The target is a carboxypeptidase family protein from Kordia, possibly a single domain of it: MNTSALYCSVTDTLGEPLPGVTLMLQNKSKSDSMPITHVTNAKGKSTFADLMPSEYEITVSMVGFQTIKRILTISVNRDLYESFVMQTAPVRE

The starting design is a 94-residue minibinder: MFKMKSKSYTLEFEYFPGEGYLLQLLDKDGELLIATTGKKSSKAVKKMKKTLKDVAKRHRKAYKKIKKFVKELEKEVKKNPDIAYNDKEETVPD

Computed backbone of the complex, before any changes:
Amino acid sequence: MNTSALYCSVTDTLGEPLPGVTLMLQNKSKSDSMPITHVTNAKGKSTFADLMPSEYEITVSMVGFQTIKRILTISVNRDLYESFVMQTAPVRE
Amino acid sequence: MFKMKSKSYTLEFEYFPGEGYLLQLLDKDGELLIATTGKKSSKAVKKMKKTLKDVAKRHRKAYKKIKKFVKELEKEVKKNPDIAYNDKEETVPD
């Protein structure tokens, strides 16, 4: 099995875990494929298991917070750990 | 794809042959707020409803904590209307 896991942790700027955050992975090499979606648990965490090696874009979103987008490279048999710190959405001008 | 718009939100509901359904909630500027998936359309919708309940619960819990905290300050102000004139720190339980 040539897959890897992505472990995600999401907090606010005070370090408090954020449950209910949407994590959406889009495989950049297969733009027509369906994104994989997860929602963070009570500890602000979620794990994507069995990811095929590829370049992914992860979108991290929650009502009231600025959306984060990040490019991640998943390699064969190499688990990745990613932490996200979310900022409240700014007043739009 | 089915798209449903209001003043404040857009729902985009897309079927991916062989993979399932993607439901996205977007704000008025097109930014993603919540995304859910399911093998059946009803499952994607059910997950969206559950996630919305979790978001609402978090906001309600935070509101209740802050409201209780402000009530504790109100008690202190009634005891001493000039309490803000001097440096003092108090900690109250949640």
């Amino acid at each position: 099995m040539n897959t890897s896991a992505l472990y995600c942790s999401v907090t606010d700027t005070l370090g408090e875990p954020l449950p209910g955050v949407t994590l959406m992975l889009q495989n950049k090499s297969k733009s027509d494929s369906m994104p994989i979606t997860h929602v963070t648990n009570a500890k602000g965490k979620s794990t994507f298991a069995d990811l095929m090696p590829s370049e992914y874009e992860i979108t991290v979103s929650m009502v009231g917070f600025q959306t984060i987008k990040r490019i991640l490279t998943i390699s064969v048999n190499r688990d990745l750990y990613e932490s996200f710190v979310m900022q409240t959405a700014p007043v739009r001008e | 794809m089915f798209k449903m718009k209001s003043k404040s939100y857009t729902l985009e509901f897309e079927y991916f042959p062989g993979e399932g359904y993607l439901l996205q909630l977007l704000d008025k500027d097109g930014e993603l707020l919540i995304a859910t998936t399911g093998k059946k359309s009803s499952k994607a919708v059910k997950k969206m409803k559950k996630t919305l309940k979790d978001v609402a619960k978090r906001h309600r819990k935070a509101y209740k904590k802050i409201k209780k905290f402000v009530k504790e300050l109100e008690k202190e102000v009634k005891k001493n209307p000039d309490i803000a004139y001097n440096d003092k720190e108090e900690t109250v339980p949640d």

The site on the target combines strand residues (G20, T22, M24, T37, V39, T59, S61) with loops that include L18 and P19, D32 through P35, M62 through F65, and V91 through E93. Every structure and binding outcome here is a computational prediction, not a measurement.

Each candidate is built from the best design so far, the reference, and compared with it. The starting design has no reliably placed binding pose, so its residues have no contacts we can trust.

The first candidate is F16K, in the binder's second strand. Predicted affinity after this change stands below that of the reference. The pose remains uncertain, so contacts can't explain the cost of trading an aromatic ring for a flexible, charged chain.

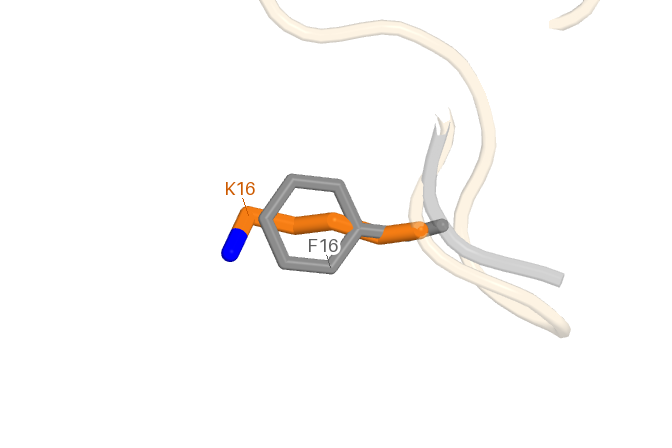
F16K with the old binder overlaid on the new pose, old side chain in gray and new in orange; target residues, blue in close-ups, are too distant to appear here. Each close-up shows one of several predicted models, with close polar atoms joined by dashes; the text counts only contacts that most of the models share.

A35L enlarges a small side chain in the binder's fourth strand. With this variant, binding is expected to decrease. There is still no dependable pose, and crowding by the leucine is only a guess.

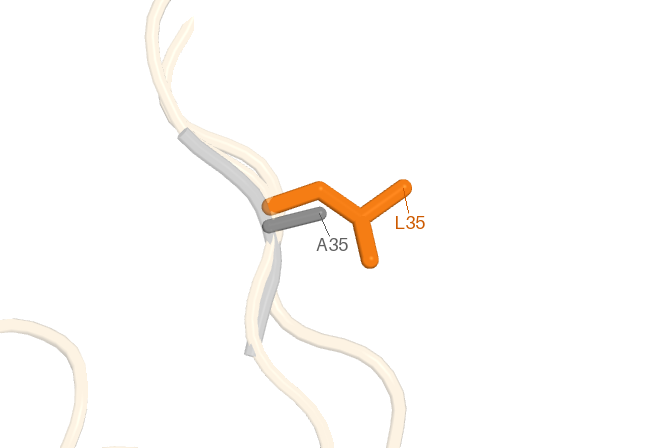
A35L with the old binder overlaid on the new pose and no target residue near enough to draw.

T37F, further along that binder strand, replaces a small hydroxyl-bearing residue with an aromatic one. Checked in silico, it looks like a downgrade. No contacts can be assigned, though phenylalanine gives up both threonine's side-chain hydrogen bonding and its compact shape.

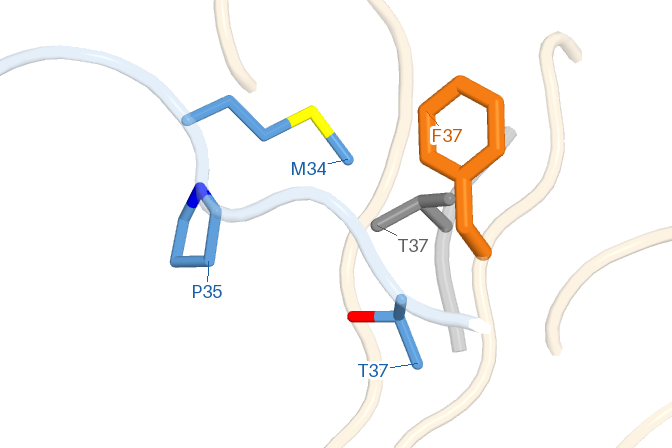
Binder change T37F beside target M34, P35 and T37.

R58L removes a positive charge from the binder's first helix. Computed affinity stands about level with that of the reference, so arginine stays. A hydrophobic residue here doesn't settle the pose.

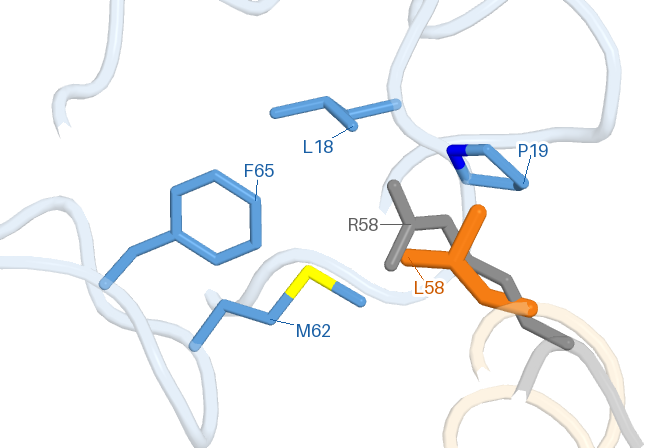
R58L with target L18, P19, M62 and F65.

G20W puts the largest side chain where the binder's third strand has none. Binding is expected to fall relative to the reference. The placement stays unresolved, but glycine may supply room or backbone freedom that tryptophan can't.

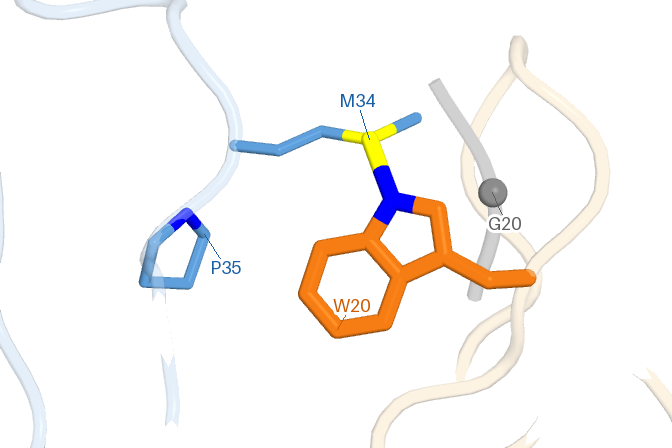
Binder change G20W near target M34 and P35.

G20I tries a branched aliphatic residue at the same binder position. In silico this looks like a step down, again without a trustworthy pose. Both results fit a preference for glycine over bulk, although small replacements are untested.

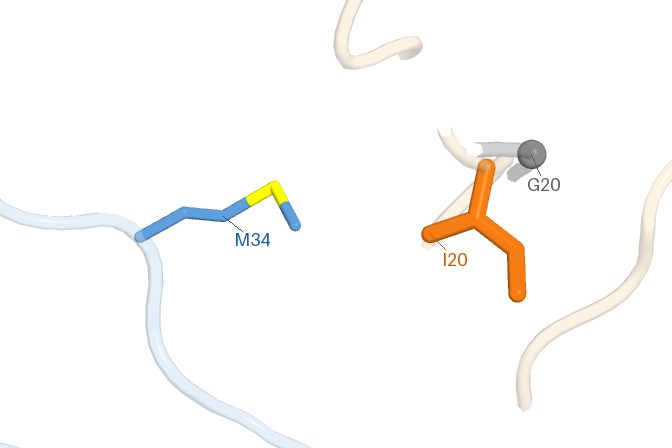
Binder change G20I near target M34, with the old binder overlaid on the new pose.

E19D shortens the neighbouring acidic side chain by a methylene. Modelled affinity is roughly that of the reference, and the change isn't kept. The charge is conserved and the binder's placement is no clearer.

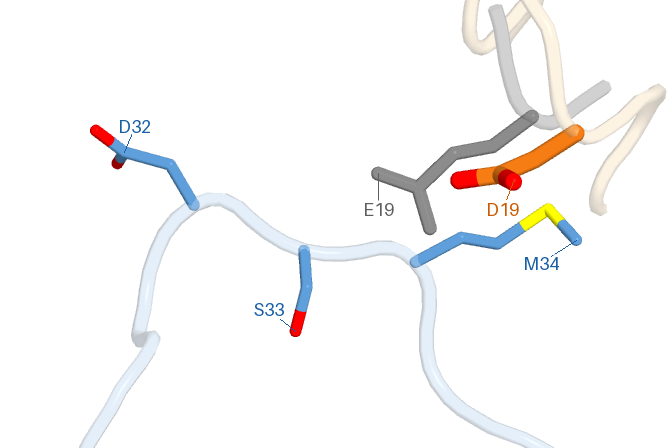
E19D with target D32, S33 and M34.

L32F swaps an aliphatic residue for an aromatic one in a binder loop. This candidate is expected to bind less well than the reference. With neither version docked convincingly, there are no contacts to say why.

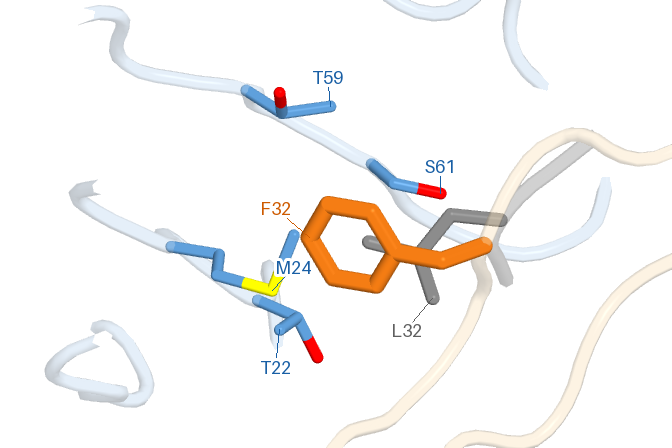
L32F with target T22, M24, T59 and S61.

D54E lengthens an acidic side chain in the binder's first helix. Checked computationally, it looks like an upgrade, and it becomes the reference. There is now a credible pose, with E54 resting against target G20. The extra methylene may help it reach the surface that glycine leaves open, and glutamate also favors helices more than aspartate does, so a steadier helix could contribute.

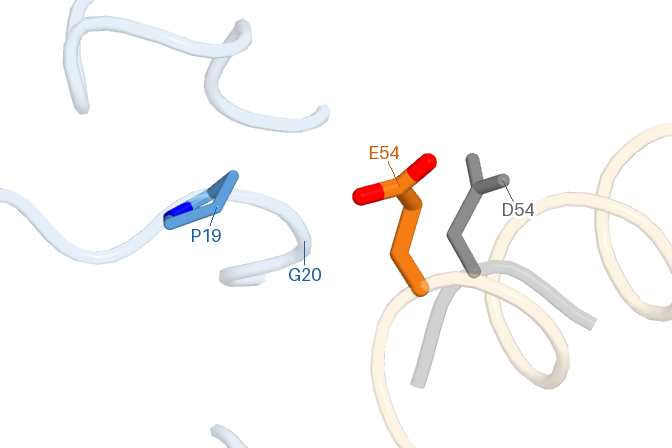
D54E with target P19 and G20.

L32F now returns on the D54E background, where the leucine sits against target M24 and T59 and its backbone hydrogen-bonds to target T67. Predicted affinity stands far below that of the reference. The defined pose is lost. Since phenylalanine does worse on both backgrounds, I infer that this patch suits leucine's shape better than a wide, rigid ring.

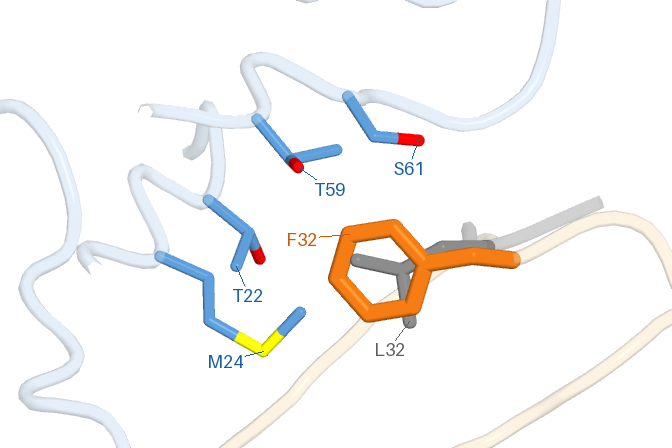
L32F on the D54E background, with target T22, M24, T59 and S61.

T37Y changes a binder threonine that touches target M34 and T37 and hydrogen-bonds to the latter through both backbone and side chain. Binding is expected to decrease sharply. No reliable pose survives. Tyrosine has a hydroxyl too, but holds it much further from the backbone. Together with T37F, this suggests that an aromatic ring is too large for a spot where the two chains run close together.

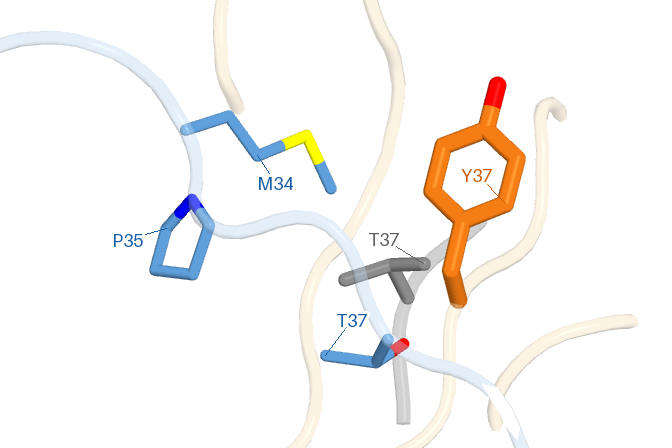
Binder change T37Y beside target M34, P35 and T37.

L22E puts a carboxylate in the binder's third strand, where leucine lies against target P35. In silico, it looks like a major downgrade. The binder can no longer be placed with confidence. A proline ring offers a nonpolar surface, and covering it with a charged group probably costs hydration with nothing to compensate.

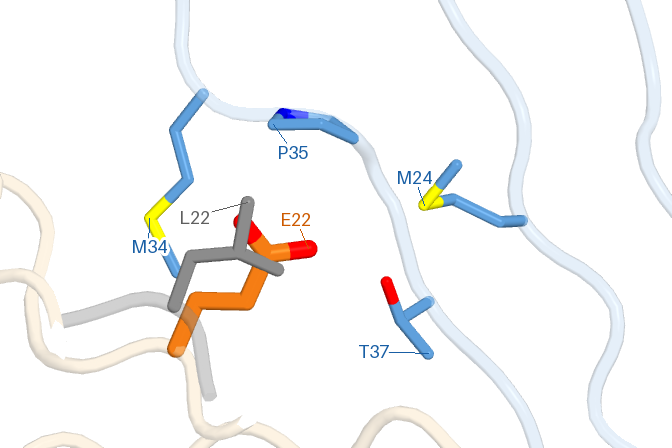
L22E with target M24, M34, P35 and T37.

L22M offers target P35 an unbranched, sulfur-containing side chain in place of that same leucine. Computed affinity comes in below that of the reference. Methionine keeps the P35 contact, and binder F16 now touches that proline too. Staying nonpolar seems enough to preserve the pose, while the less flexible leucine may fit better.

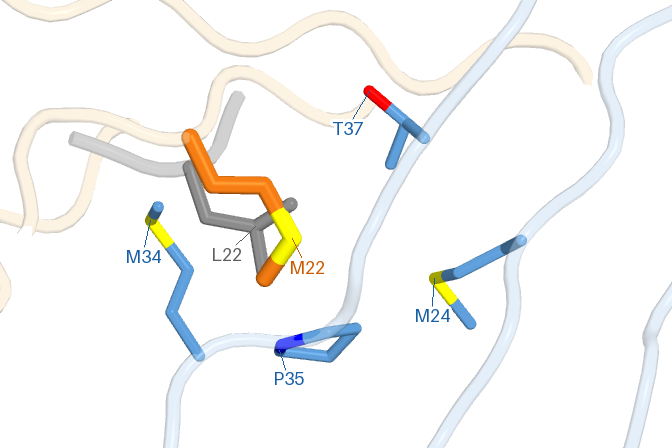
L22M with target M24, M34, P35 and T37.

I34L moves a side-chain branch in the binder's fourth strand, where isoleucine only grazes target T22, S61 and V63. Binding is expected to drop steeply. The pose becomes uncertain, which such light contacts hardly explain. Isoleucine branches at the beta carbon and favors an extended backbone, so its job may be to hold this strand in shape.

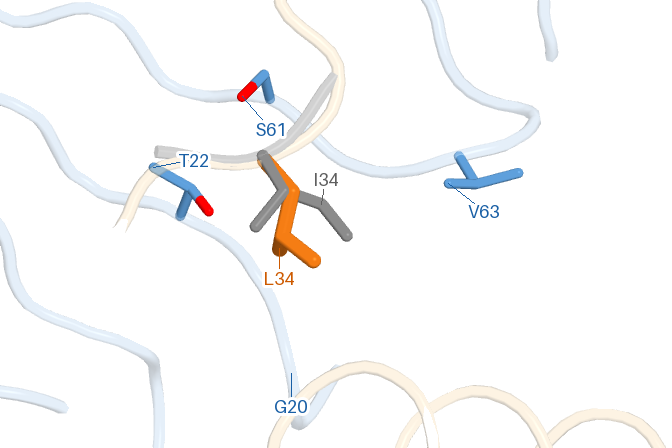
I34L with target G20, T22, S61 and V63.

T51V replaces a hydroxyl with a methyl in the binder's first helix, where threonine contacts target V39. Checked in silico, it looks like a large upgrade, and the reference now carries both D54E and T51V.

Valine keeps the V39 contact, and the interface shifts around it. Binder E19 picks up target S33, E54 reaches target P19, and H59 meets target V63. Meanwhile binder R58 loses its salt bridge to target D12 and its packing against L18 and M62. The likely reason for the gain is that valine has nearly threonine's shape but presents a wholly nonpolar surface to V39, with no hydroxyl to strip of water. The shifted contacts may contribute as well.

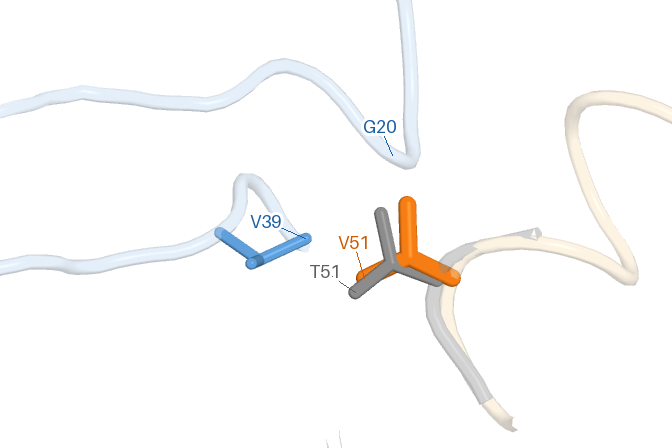
T51V with target G20 and V39.

K43E reverses a charge in the same helix, at a lysine with no consistent target contact. Predicted affinity stands far below that of the reference. The glutamate finds no steady partner either, but the contacts that arrived with T51V (binder E19, E54 and H59 with target S33, P19 and V63, respectively) disappear, and binder R58 settles against target F65. Local contacts don't explain this; an indirect effect on electrostatics or on the helix is possible.

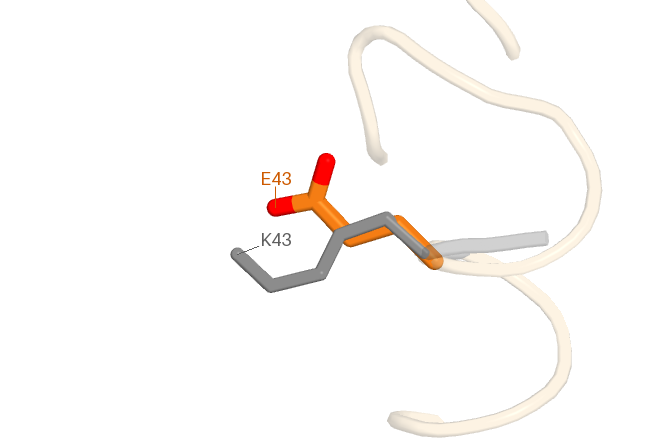
K43E, with no target residue near enough to draw.

L33Q puts an amide side chain in the binder's fourth strand, where leucine touches target V63 and makes a backbone hydrogen bond to target S61. Binding is expected to stay about level, so the reference is unchanged. Glutamine keeps the backbone bond and loses the V63 contact, while binder I34 now presses against V63. The backbone seems to matter more than the side chain here, perhaps because the neighbour can cover for it.

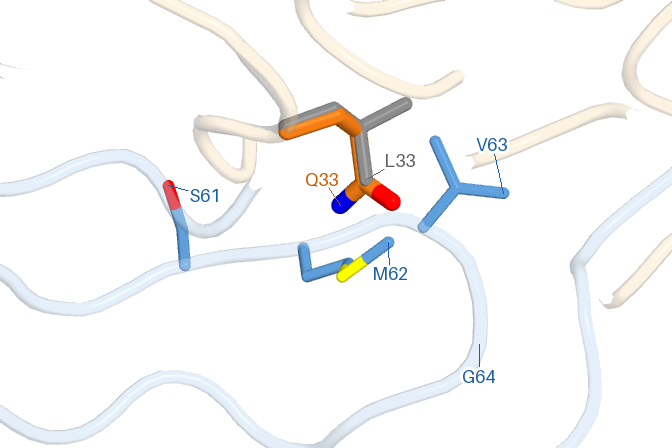
L33Q with target S61, M62, V63 and G64.

I34F introduces a ring where the reference's isoleucine just brushes target T22 and S61. Computationally, it looks like a downgrade. Phenylalanine does pack against target V63, and binder L22 gains target M34, so added contact is no guarantee of improvement. Like leucine, phenylalanine lacks a beta branch, which fits the idea that I34 supports the strand's shape.

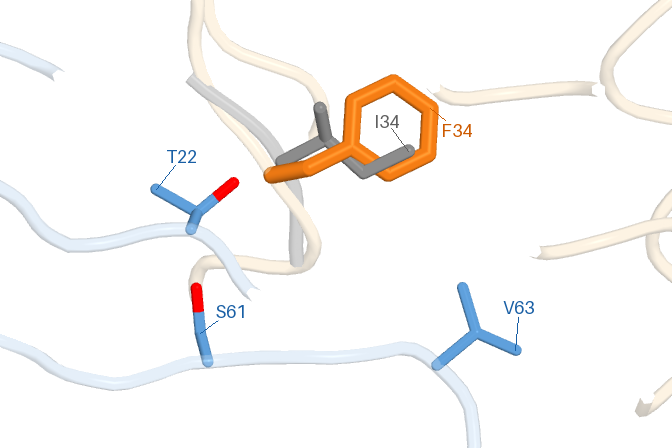
I34F with target T22, S61 and V63.

The best design overall carries D54E and T51V, has a confidently modelled interface, and is predicted to bind far better than the start: MFKMKSKSYTLEFEYFPGEGYLLQLLDKDGELLIATTGKKSSKAVKKMKKVLKEVAKRHRKAYKKIKKFVKELEKEVKKNPDIAYNDKEETVPD

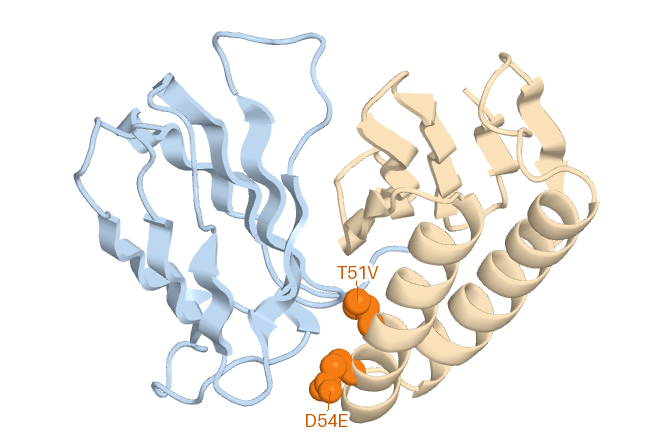
The whole final complex, with the target in pale blue, the binder in pale orange, and the D54E and T51V side chains as orange spheres.

What the predictions favor against this target is a binder strand held by backbone hydrogen bonds, from binder L33, A35 and T37 to target S61, T22 and T37 respectively. Along that strand they prefer alanine to leucine at 35, beta-branched isoleucine at 34, and a compact, hydrogen-bonding threonine at 37, while 33 accepts leucine or glutamine. Nearby, they favor leucine at binder 32 against target M24 and T59, and leucine at 22 against target P35. Binder F16 and E19 cover the target's S33 and M34, and aspartate at 19 is about neutral on the starting background.

On the helix, they favor nonpolar valine at 51 facing target V39, and glutamate over aspartate at 54, reaching target P19 and G20. Binder V55 and H59 lie against target V63, binder K28 contacts target R92 and E93, and binder D29 forms a salt bridge with R92, though no candidate tests those positions.

The predictions argue against aromatic rings at binder 32, 34 and 37, leucine at 34, bulk at 20, lysine at 16, and glutamate or methionine at 22. They also favor keeping lysine over glutamate at 43, even though it has no steady contact with the target.